Reshaping a nanobody against an Xcc1710-like domain

The site on this Xcc1710-like domain-containing protein from Aestuariivirga posed a mixed chemical problem. Its strands and a neighbouring helix presented hydrophobic side chains, which favour burial, alongside polar groups and loop backbone, which need hydrogen-bond partners once water is displaced. A binder had to serve both kinds of surface together.

Target sequence: MSHRGPILALPSGIYAWNIDPLALAPADFSMVITEKAEIDLFLIGMGPEMARPPKPVRAALEAAGIMYDPMATGHAVSTYNLLLEEKRRVAAALIAVDFAA

Starting nanobody: QVQLQESGGGSVQAGGSLTLSCAASGYTSSIFLMGWFRQAPGKENEGVAAILPFIDIRTYADSVKGRFTISRDNAKDTVYLRMNSLKPEDTAIYYCASKSGPGRPFEGYDYWGQGTQVTVSS

Predicted starting complex, target first:
């Protein structure tokens, strides 16, 4: 079982996230923004280590009123799964931990 | 081609627990999502839980959140459904299924197991 690449986990489902992790842009978050009414917290897995999303991305998420929290991808996965089991309305965008891809 | 084999079904009293297993074989490298579905007599097939086994992202139907947990063991190409706090309404045939492409979590599943019966008595 082997799909490897960036992932969106949204209230509507789990999707491949077709992005360039070195060049994230506001348009890459359009699906998240579309579902914002069903999301209380949006986790962003930035790779093997925590990093801040680019300023245009942060501005777009803030303008949409989305509460987001960037972190290392492993933390984002663990936090997402925990919050979902607690019946929290959580979404995640996850950059794969393998930067060689 | 993917083959799926469920096990672990049975009868249990309300409030009890069961764990289902689904072993995948064949072209398992093609699997994007694994899911559990259920069908009660006279009702439509409904999605219960799904997992992206590569990164361990999980999703659940609202009716089972907090009670059911999907998990995986990639070394065995196996997914599990741990069902706690079972209710008579959980009585159904449970099917394991796999999906080769991304998309909505309970749509477009390509391969299906034969199903395993779960019966919850009051």
């Amino acid at each position: 079982m082997s799909h490897r690449g960036p992932i969106l986990a949204l209230p509507s489902g789990i999707y491949a996230w077709n992005i360039d992790p070195l060049a994230l842009a506001p348009a890459d978050f359009s699906m998240v923004i579309t579902e914002k009414a069903e999301i209380d917290l949006f986790l962003i897995g930035m790779g093997p280590e925590m990093a801040r999303p680019p300023k245009p991305v942060r501005a777009a998420l803030e303008a949409a009123g989305i509460m987001y929290d960037p972190m290392a991808t492993g933390h984002a996965v663990s936090t997402y799964n925990l919050l979902l089991e607690e019946k929290r309305r959580v979404a995640a965008a996850l950059i794969a931990v393998d930067f060689a891809a | 081609q993917v083959q799926l084999q469920e096990s672990g079904g049975g009868s249990v009293q309300a409030g009890g627990s069961l764990t289902l297993s689904c072993a995948a074989s064949g072209y398992t490298s093609s699997i994007f999502l694994m899911g559990w579905f259920r069908q009660a007599p006279g009702k439509e097939n409904e999605g219960v839980a799904a997992i992206l086994p590569f990164i361990d992202i999980r999703t659940y139907a609202d009716s089972v959140k907090g009670r059911f947990t999907i998990s995986r063991d990639n070394a065995k190409d196996t997914v599990y459904l741990r069902m706690n706090s079972l209710k008579p309404e959980d009585t159904a045939i449970y099917y394991c299924a796999s999906k080769s492409g991304p998309g909505r979590p309970f749509e477009g599943y390509d391969y299906w197991g034969q199903g395993t019966q779960v019966t919850v008595s009051s």

Structures and outcomes alike were computed, not measured, with each change judged by how a structure prediction model rated the interface. Residues are numbered sequentially along each chain, without an antibody numbering scheme.

In the starting model, the nanobody's CDR1 lay against the target's N-terminal segment, CDR2 reached from there across the strands to the helix bearing Val77, Tyr80 and Asn81, and CDR3 rested on target Tyr15. This design began as the current lead, the best so far, on which each mutant was built and against which it was compared. Every swap below is in the nanobody.

1. Phe54→Leu, in CDR2, sent computed binding down. The phenyl ring had lain against His3 and Arg4 of the target, and with leucine the model could not place the nanobody reliably. An aromatic face suits both imidazole and guanidinium groups, so a smaller, branched side chain was probably a poor substitute despite being hydrophobic.

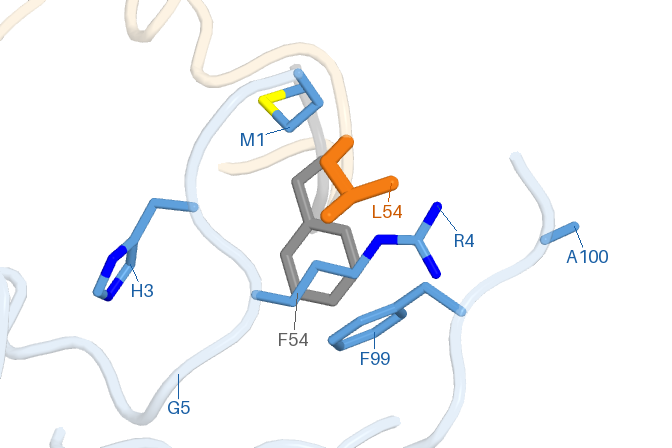
Phe54→Leu near target His3, Arg4 and Phe99, with the old side chain in gray, the new one in orange and target residues in blue. Throughout, dashed lines are the polar contacts of just the one model drawn; the text follows the consensus of the predictions, so the two can differ.

2. Arg58→Phe/Arg104→Tyr/Pro105→Ala underperformed badly in silico. Arg58, in CDR2, had leaned on target Asn81 and hydrogen-bonded to it through the backbone. In CDR3, Arg104 and Pro105 had only grazed the target's Ser12 loop. The mutant exchanged positive charges for aromatic rings and removed a proline's restraint on the loop. No dependable complex emerged, and the blame could not be divided among the swaps.

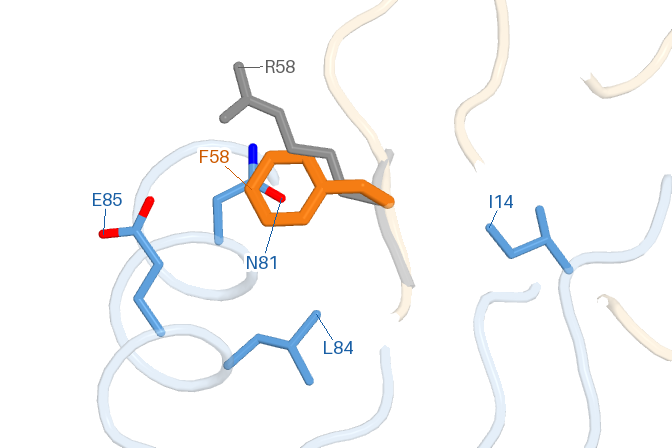
Arg58→Phe, with target Asn81, Leu84 and Glu85.

3. Leu33→His/Leu52→Ile/Ile55→Leu was predicted to bind much more weakly. Leu33, in CDR1, had brushed target Ile14, while in CDR2 Leu52 had rested on target Ile7, and Ile55 on Val77 and Leu94. Exchanging leucine and isoleucine looks mild, but it moves the branch point, and histidine brought a polar ring toward a hydrophobic patch. Either kind of change might explain why the docking became uncertain.

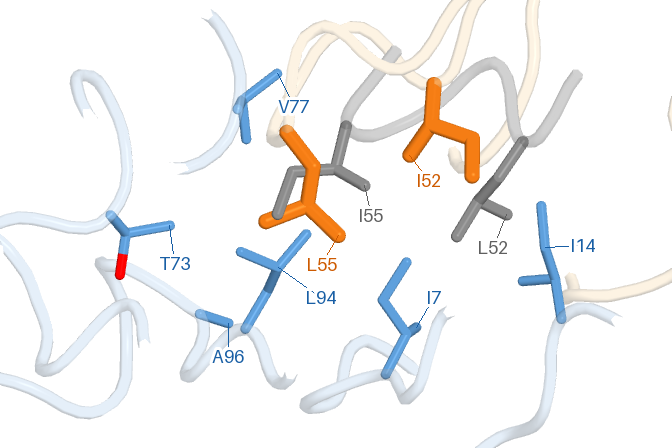
Ile55→Leu and Leu52→Ile, with target Ile7, Ile14, Val77 and Leu94.

4. With Pro53→Thr/Arg58→Pro/Arg104→Gly, computed binding fell steeply. In CDR2, Pro53 had sat against target Met1, and the backbone of Arg58 had engaged Asn81. Proline has no amide hydrogen and restricts the chain, making it a plausible liability where backbone bonding mattered. However, the other swaps could have loosened CDR2 and CDR3, and there was no trustworthy structure to distinguish these explanations.

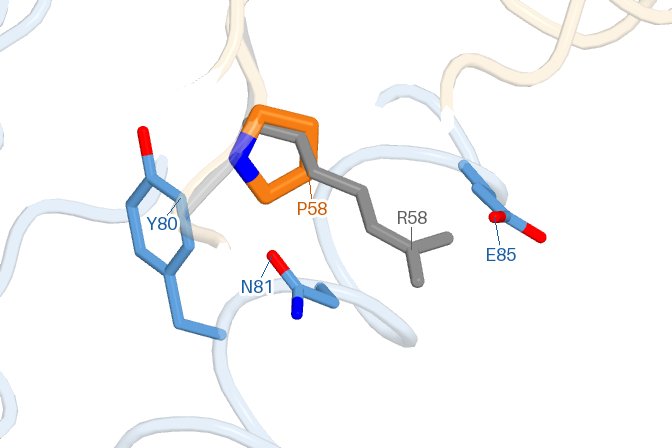
Arg58→Pro, laid onto the earlier design's pose, with target Tyr80, Asn81 and Glu85.

5. Phe32→Val/Ile57→Leu/Arg58→Leu underperformed the current lead by a wide margin. Phe32, in CDR1, had spanned target His3, Ile7 and Tyr15, a reach that valine lacks. Ile57, in CDR2, had nestled among target Val77, Tyr80 and Leu94, and leucine at 58 removed a charge beside the polar Asn81. The binding mode was left unresolved, so the result counted against the combination without settling any individual swap.

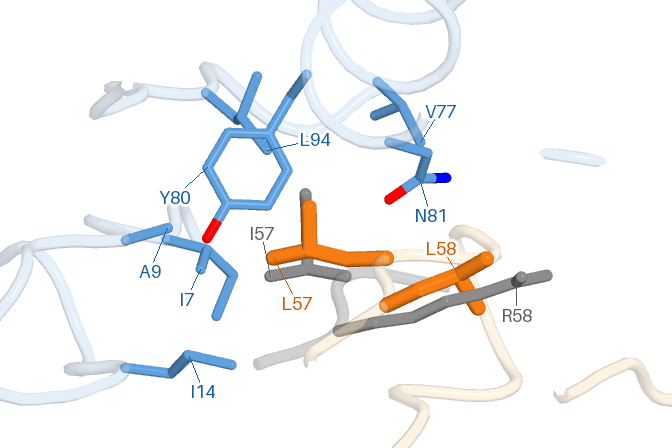
Ile57→Leu and Arg58→Leu, with target Val77, Tyr80, Asn81 and Leu94.

6. For Pro53→Val, the prediction was weaker binding. Proline had touched target Met1, whereas valine found no consistent partner, and the nanobody's Ile55 also came away from target Leu94. That second loss suggested that the proline helped shape CDR2 and present its neighbours, something a similarly sized hydrophobic residue could not reproduce.

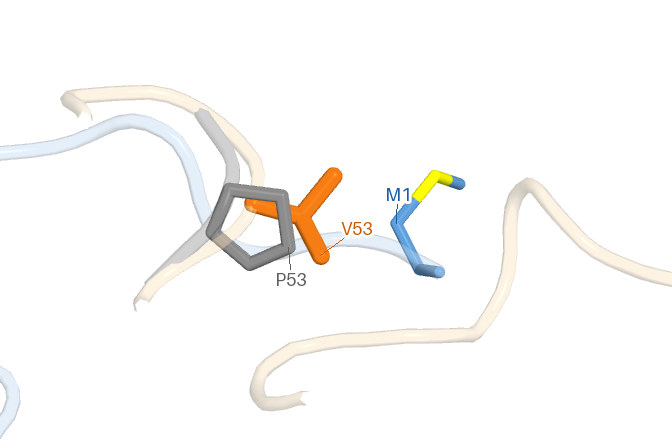
Pro53→Val, with target Met1.

7. Leu33→Gln lowered computed binding. Although leucine had made only glancing contact with target Ile14, the glutamine mutant had no convincing docked arrangement. An amide gains little from an isoleucine and is costly to strip of water, so the position appeared to prefer a nonpolar side chain, as the earlier histidine combination had left possible.

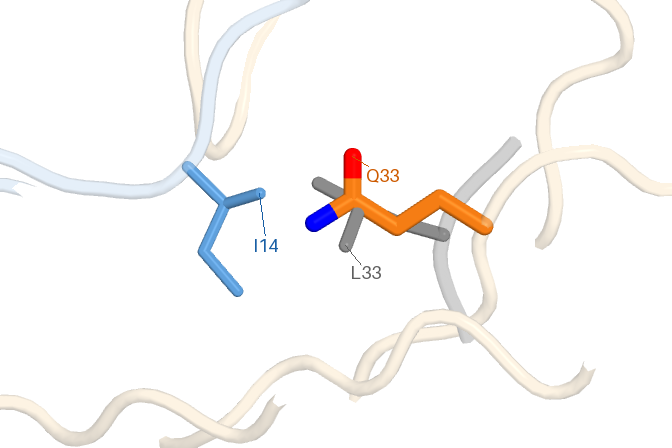
Leu33→Gln, with target Ile14.

8. Asp56→Met, in CDR2, underperformed in silico. The hydrogen bond to target Asn81 survived, since it came from the backbone, and the longer side chain added no packing of its own. Next door, the nanobody's Ile55 gained target Ile7 and lost Leu94. Methionine seemed to have shifted the loop without offering anything in return.

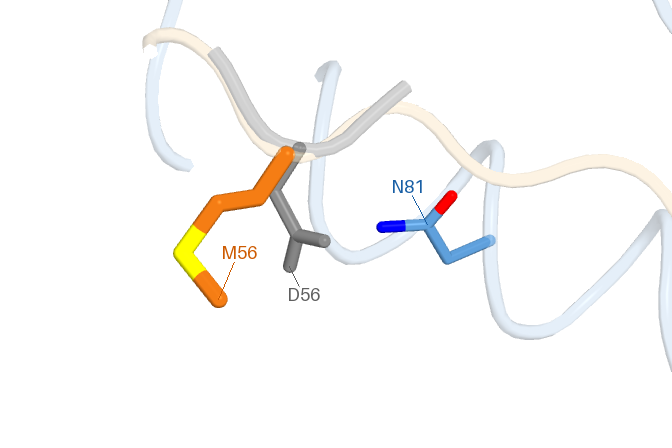
Asp56→Met, with target Asn81.

9. Leu33→Met/Arg58→Lys/Pro105→Asn was predicted to bind more tightly and became the current lead. Met33 settled onto target Ile14, which leucine had hardly reached. Lys58 kept the backbone bond and packing with target Asn81 and added a salt bridge to Glu85. Asn105 turned a fleeting touch into hydrogen bonds with the backbone of target Pro11 and Ser12, and lay against Gly13. Unlike proline, asparagine can donate such bonds from both main chain and side chain. Some packing was surrendered: nanobody Phe32 left target Ile7, Phe54 left His3, and Ile55 left Leu94. Each new residue suited its surroundings, but none was tested alone, so the gain belonged to the set.

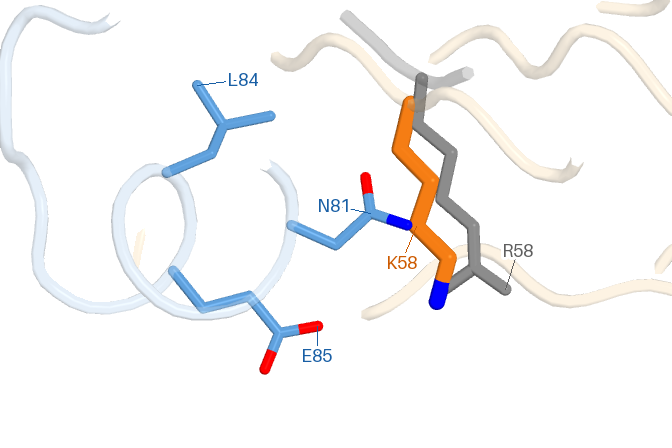
Arg58→Lys, with target Asn81, Leu84 and Glu85.

10. Leu52→Phe/Ile57→Val/Arg104→Glu drove computed binding sharply down. In the current lead, Leu52 now rested on target Ile14, Ile57 remained among Val77, Tyr80 and Leu94, and Arg104 skimmed Ser12, Gly13 and Tyr15. The swaps enlarged one hydrophobic side chain, shortened another and reversed a CDR3 charge. Crowding, a cavity or electrostatics could each have contributed, but the modelled complex was too uncertain to say.

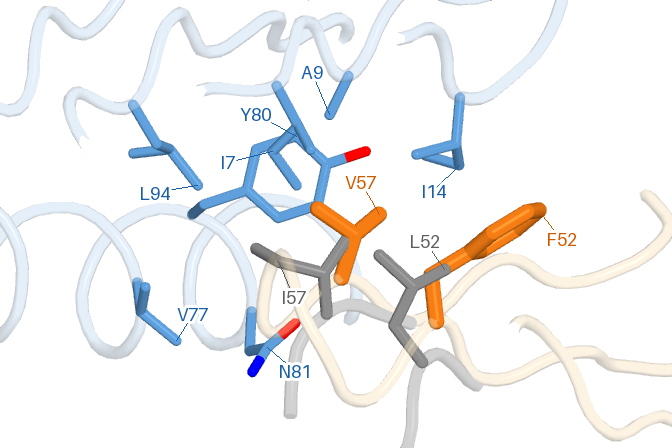
Ile57→Val and Leu52→Phe, laid onto the earlier design's pose, with target Ile14, Val77, Tyr80 and Leu94.

11. Asp56→Gly outperformed the current lead in silico and was carried forward. The backbone bond to target Asn81 remained, and over in CDR3 Asn105 gained packing against target Ser12. With aspartate, methionine and glycine all making the same bond, the side chain seemed to offer the target little. Glycine may have let the loop adopt an easier conformation, or spared a carboxylate from partial burial, though the contacts did not establish either.

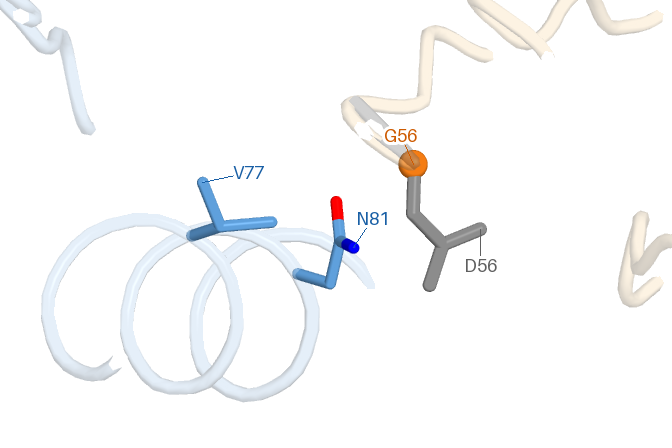
Asp56→Gly, with target Val77 and Asn81.

12. Ile57→Phe was predicted to bind far more weakly. Yet the ring retained target Val77, Tyr80 and Leu94 and also reached Ala9, Ile14 and Ala92. Elsewhere, nanobody Ser29 gained a main-chain bond with target Ser2 and Lys65 met target Lys87, while Asn105 lost its packing on Ser12. The contacts alone did not explain so large a drop. Perhaps the ring was too bulky for the recess between strands and helix, and touched more residues at the cost of a good fit.

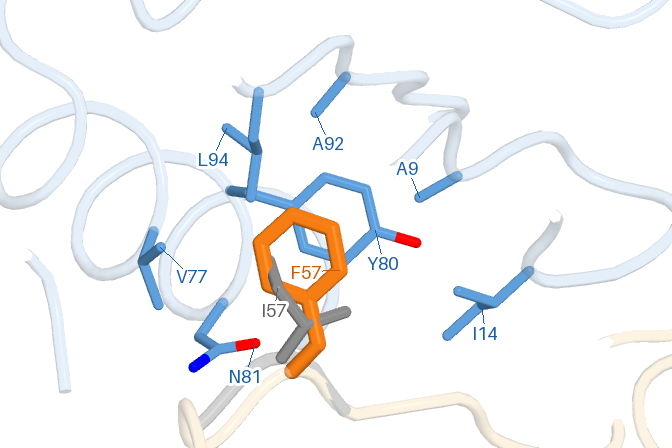
Ile57→Phe, with target Ala9, Ile14, Val77, Tyr80, Ala92 and Leu94.

13. Phe32→Tyr/Leu52→Lys/Gly56→Asp fell far short of the current lead in computed binding. Phe32 and Leu52 had both been lying against target Ile14, so the mutant brought a hydroxyl and a positive charge to the same hydrophobic spot. It also restored the aspartate whose removal had helped. Any of these could have hurt, and the model failed to settle on a binding mode.

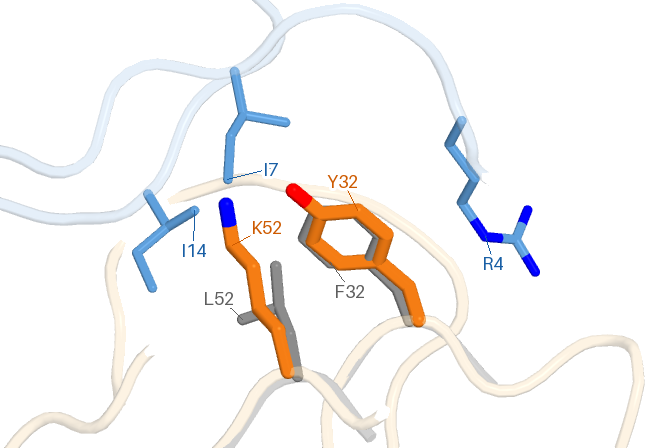
Phe32→Tyr and Leu52→Lys, laid onto the earlier design's pose, with target Arg4, Ile7 and Ile14.

14. Computed binding went down with Ile55→Phe. By this stage the isoleucine lay against target Ile7, Val77 and Phe99. Phenylalanine kept Ile7 and Phe99 and picked up Thr73, Leu94 and Ala96, but gave up Val77 on the helix. As at position 57, a wider spread of contacts brought no predicted benefit, suggesting that a compact aliphatic side chain fitted better.

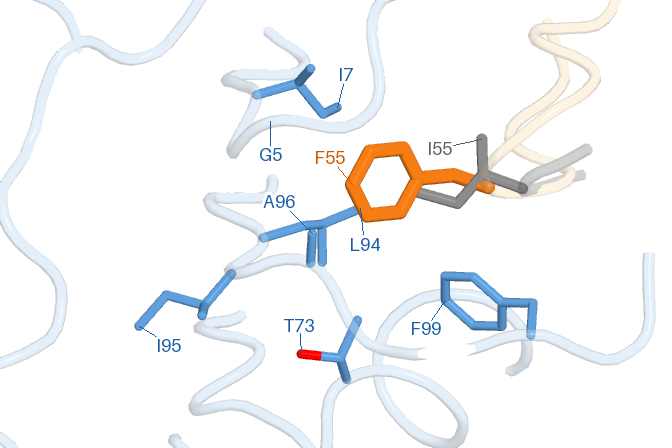
Ile55→Phe, with target Ile7, Thr73, Leu94, Ala96 and Phe99.

15. Ser30→Gly, in CDR1, left computed binding essentially unchanged, and the current lead kept its serine. Neither residue made a lasting contact with the target. Removing a side chain that had no partner, and adding some backbone freedom there, apparently mattered little.

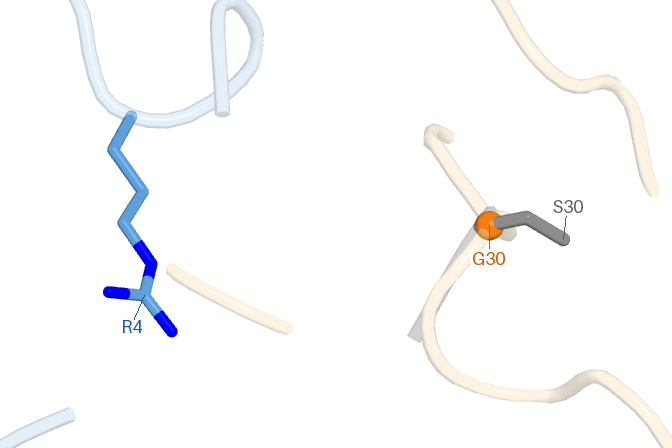
Ser30→Gly, with target Arg4.

16. Ile57→Leu raised computed binding and gave a new current lead. Leucine held target Val77, Tyr80 and Leu94 and extended to Ile14. It has isoleucine's volume but branches farther from the backbone, which probably let it reach across the recess without the bulk of a ring. In CDR1, Tyr27 gained a hydrogen bond to the backbone of target Met1, and the backbones of Ser29 and Ile31 bonded to Ser2, although Asn105 in CDR3 lost its packing on Ser12. The same swap had been part of mutant 5, whose poor showing therefore probably reflected its companions or the earlier background.

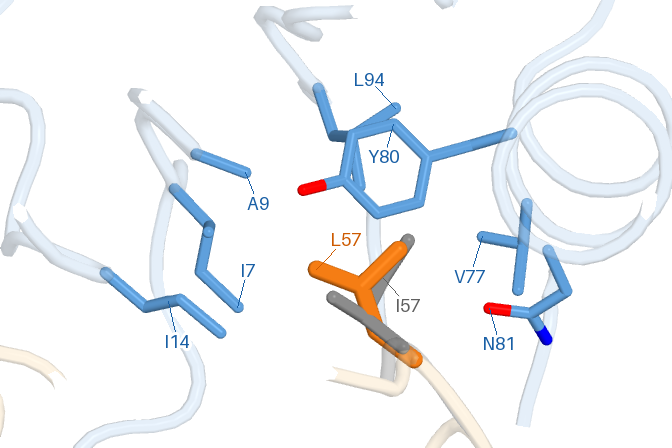
Ile57→Leu, with target Ile14, Val77, Tyr80 and Leu94.

17. Leu57→Tyr underperformed heavily in silico. Leucine's snug position among target Ile14, Val77, Tyr80 and Leu94 gave way to a complex that could not be modelled with confidence. Tyrosine combined the bulk of the unfavourable phenylalanine with a hydroxyl needing a partner in a largely nonpolar recess, reinforcing the inference of a size limit.

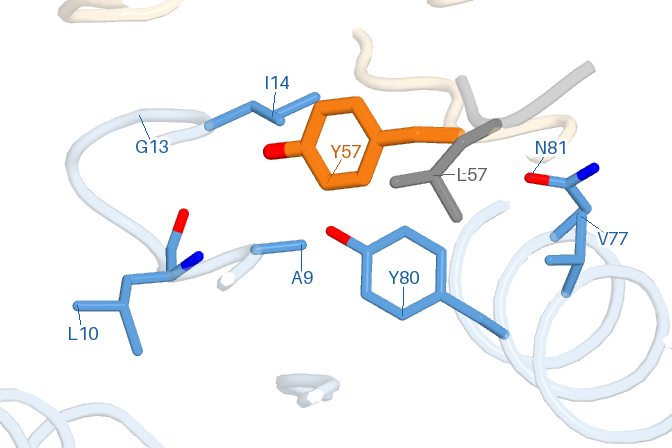
Leu57→Tyr, laid onto the earlier design's pose, with target Ile14, Val77, Tyr80 and Asn81.

The best design overall was mutant 16, carrying Leu33→Met/Asp56→Gly/Ile57→Leu/Arg58→Lys/Pro105→Asn. It was predicted to bind far more tightly than the starting nanobody, and its interface was modelled with confidence.

Final nanobody: QVQLQESGGGSVQAGGSLTLSCAASGYTSSIFMMGWFRQAPGKENEGVAAILPFIGLKTYADSVKGRFTISRDNAKDTVYLRMNSLKPEDTAIYYCASKSGPGRNFEGYDYWGQGTQVTVSS

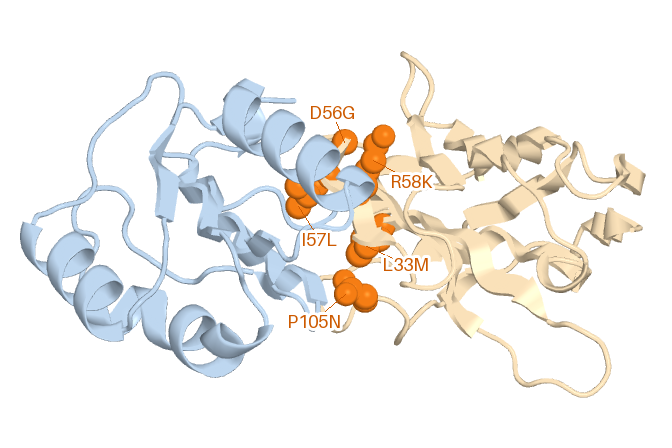
The whole final complex, with the target in pale blue, the nanobody in pale orange and the side chains that differ from the start as orange spheres.

For this target, the predictions favoured a fitted hydrophobic centre. Nanobody Phe32, Met33, Leu52 and Leu57 converged on target Ile14, with Leu57 also bridging to Val77, Tyr80 and Leu94. Position 57 did best with a medium aliphatic side chain, and position 33 with a nonpolar one. Nearby, the predictions preferred an aromatic at 54, which ended against target Arg4 and Val97, isoleucine at 55, also against Val97, and proline at 53, probably for loop shape.

Around that centre, the favoured design matched the target's polar groups. The backbones of Gly56 and Lys58 engaged target Asn81, while the lysine's charge and framework Tyr60 met Glu85. In CDR3, Pro102 rested on target His3, Tyr15 and Ala16, and Gly103 and Asn105 bonded to the target backbone at Ile14, Pro11 and Ser12. CDR1 held target Met1 and Ser2. The support for Met33, Lys58 and Asn105 was joint, and many retained contacts were never tested singly. The predictions argued against aromatic rings at 55 or 57, a long side chain at 56, losing the ring at 54 or the proline at 53, and placing polar groups against target Ile14.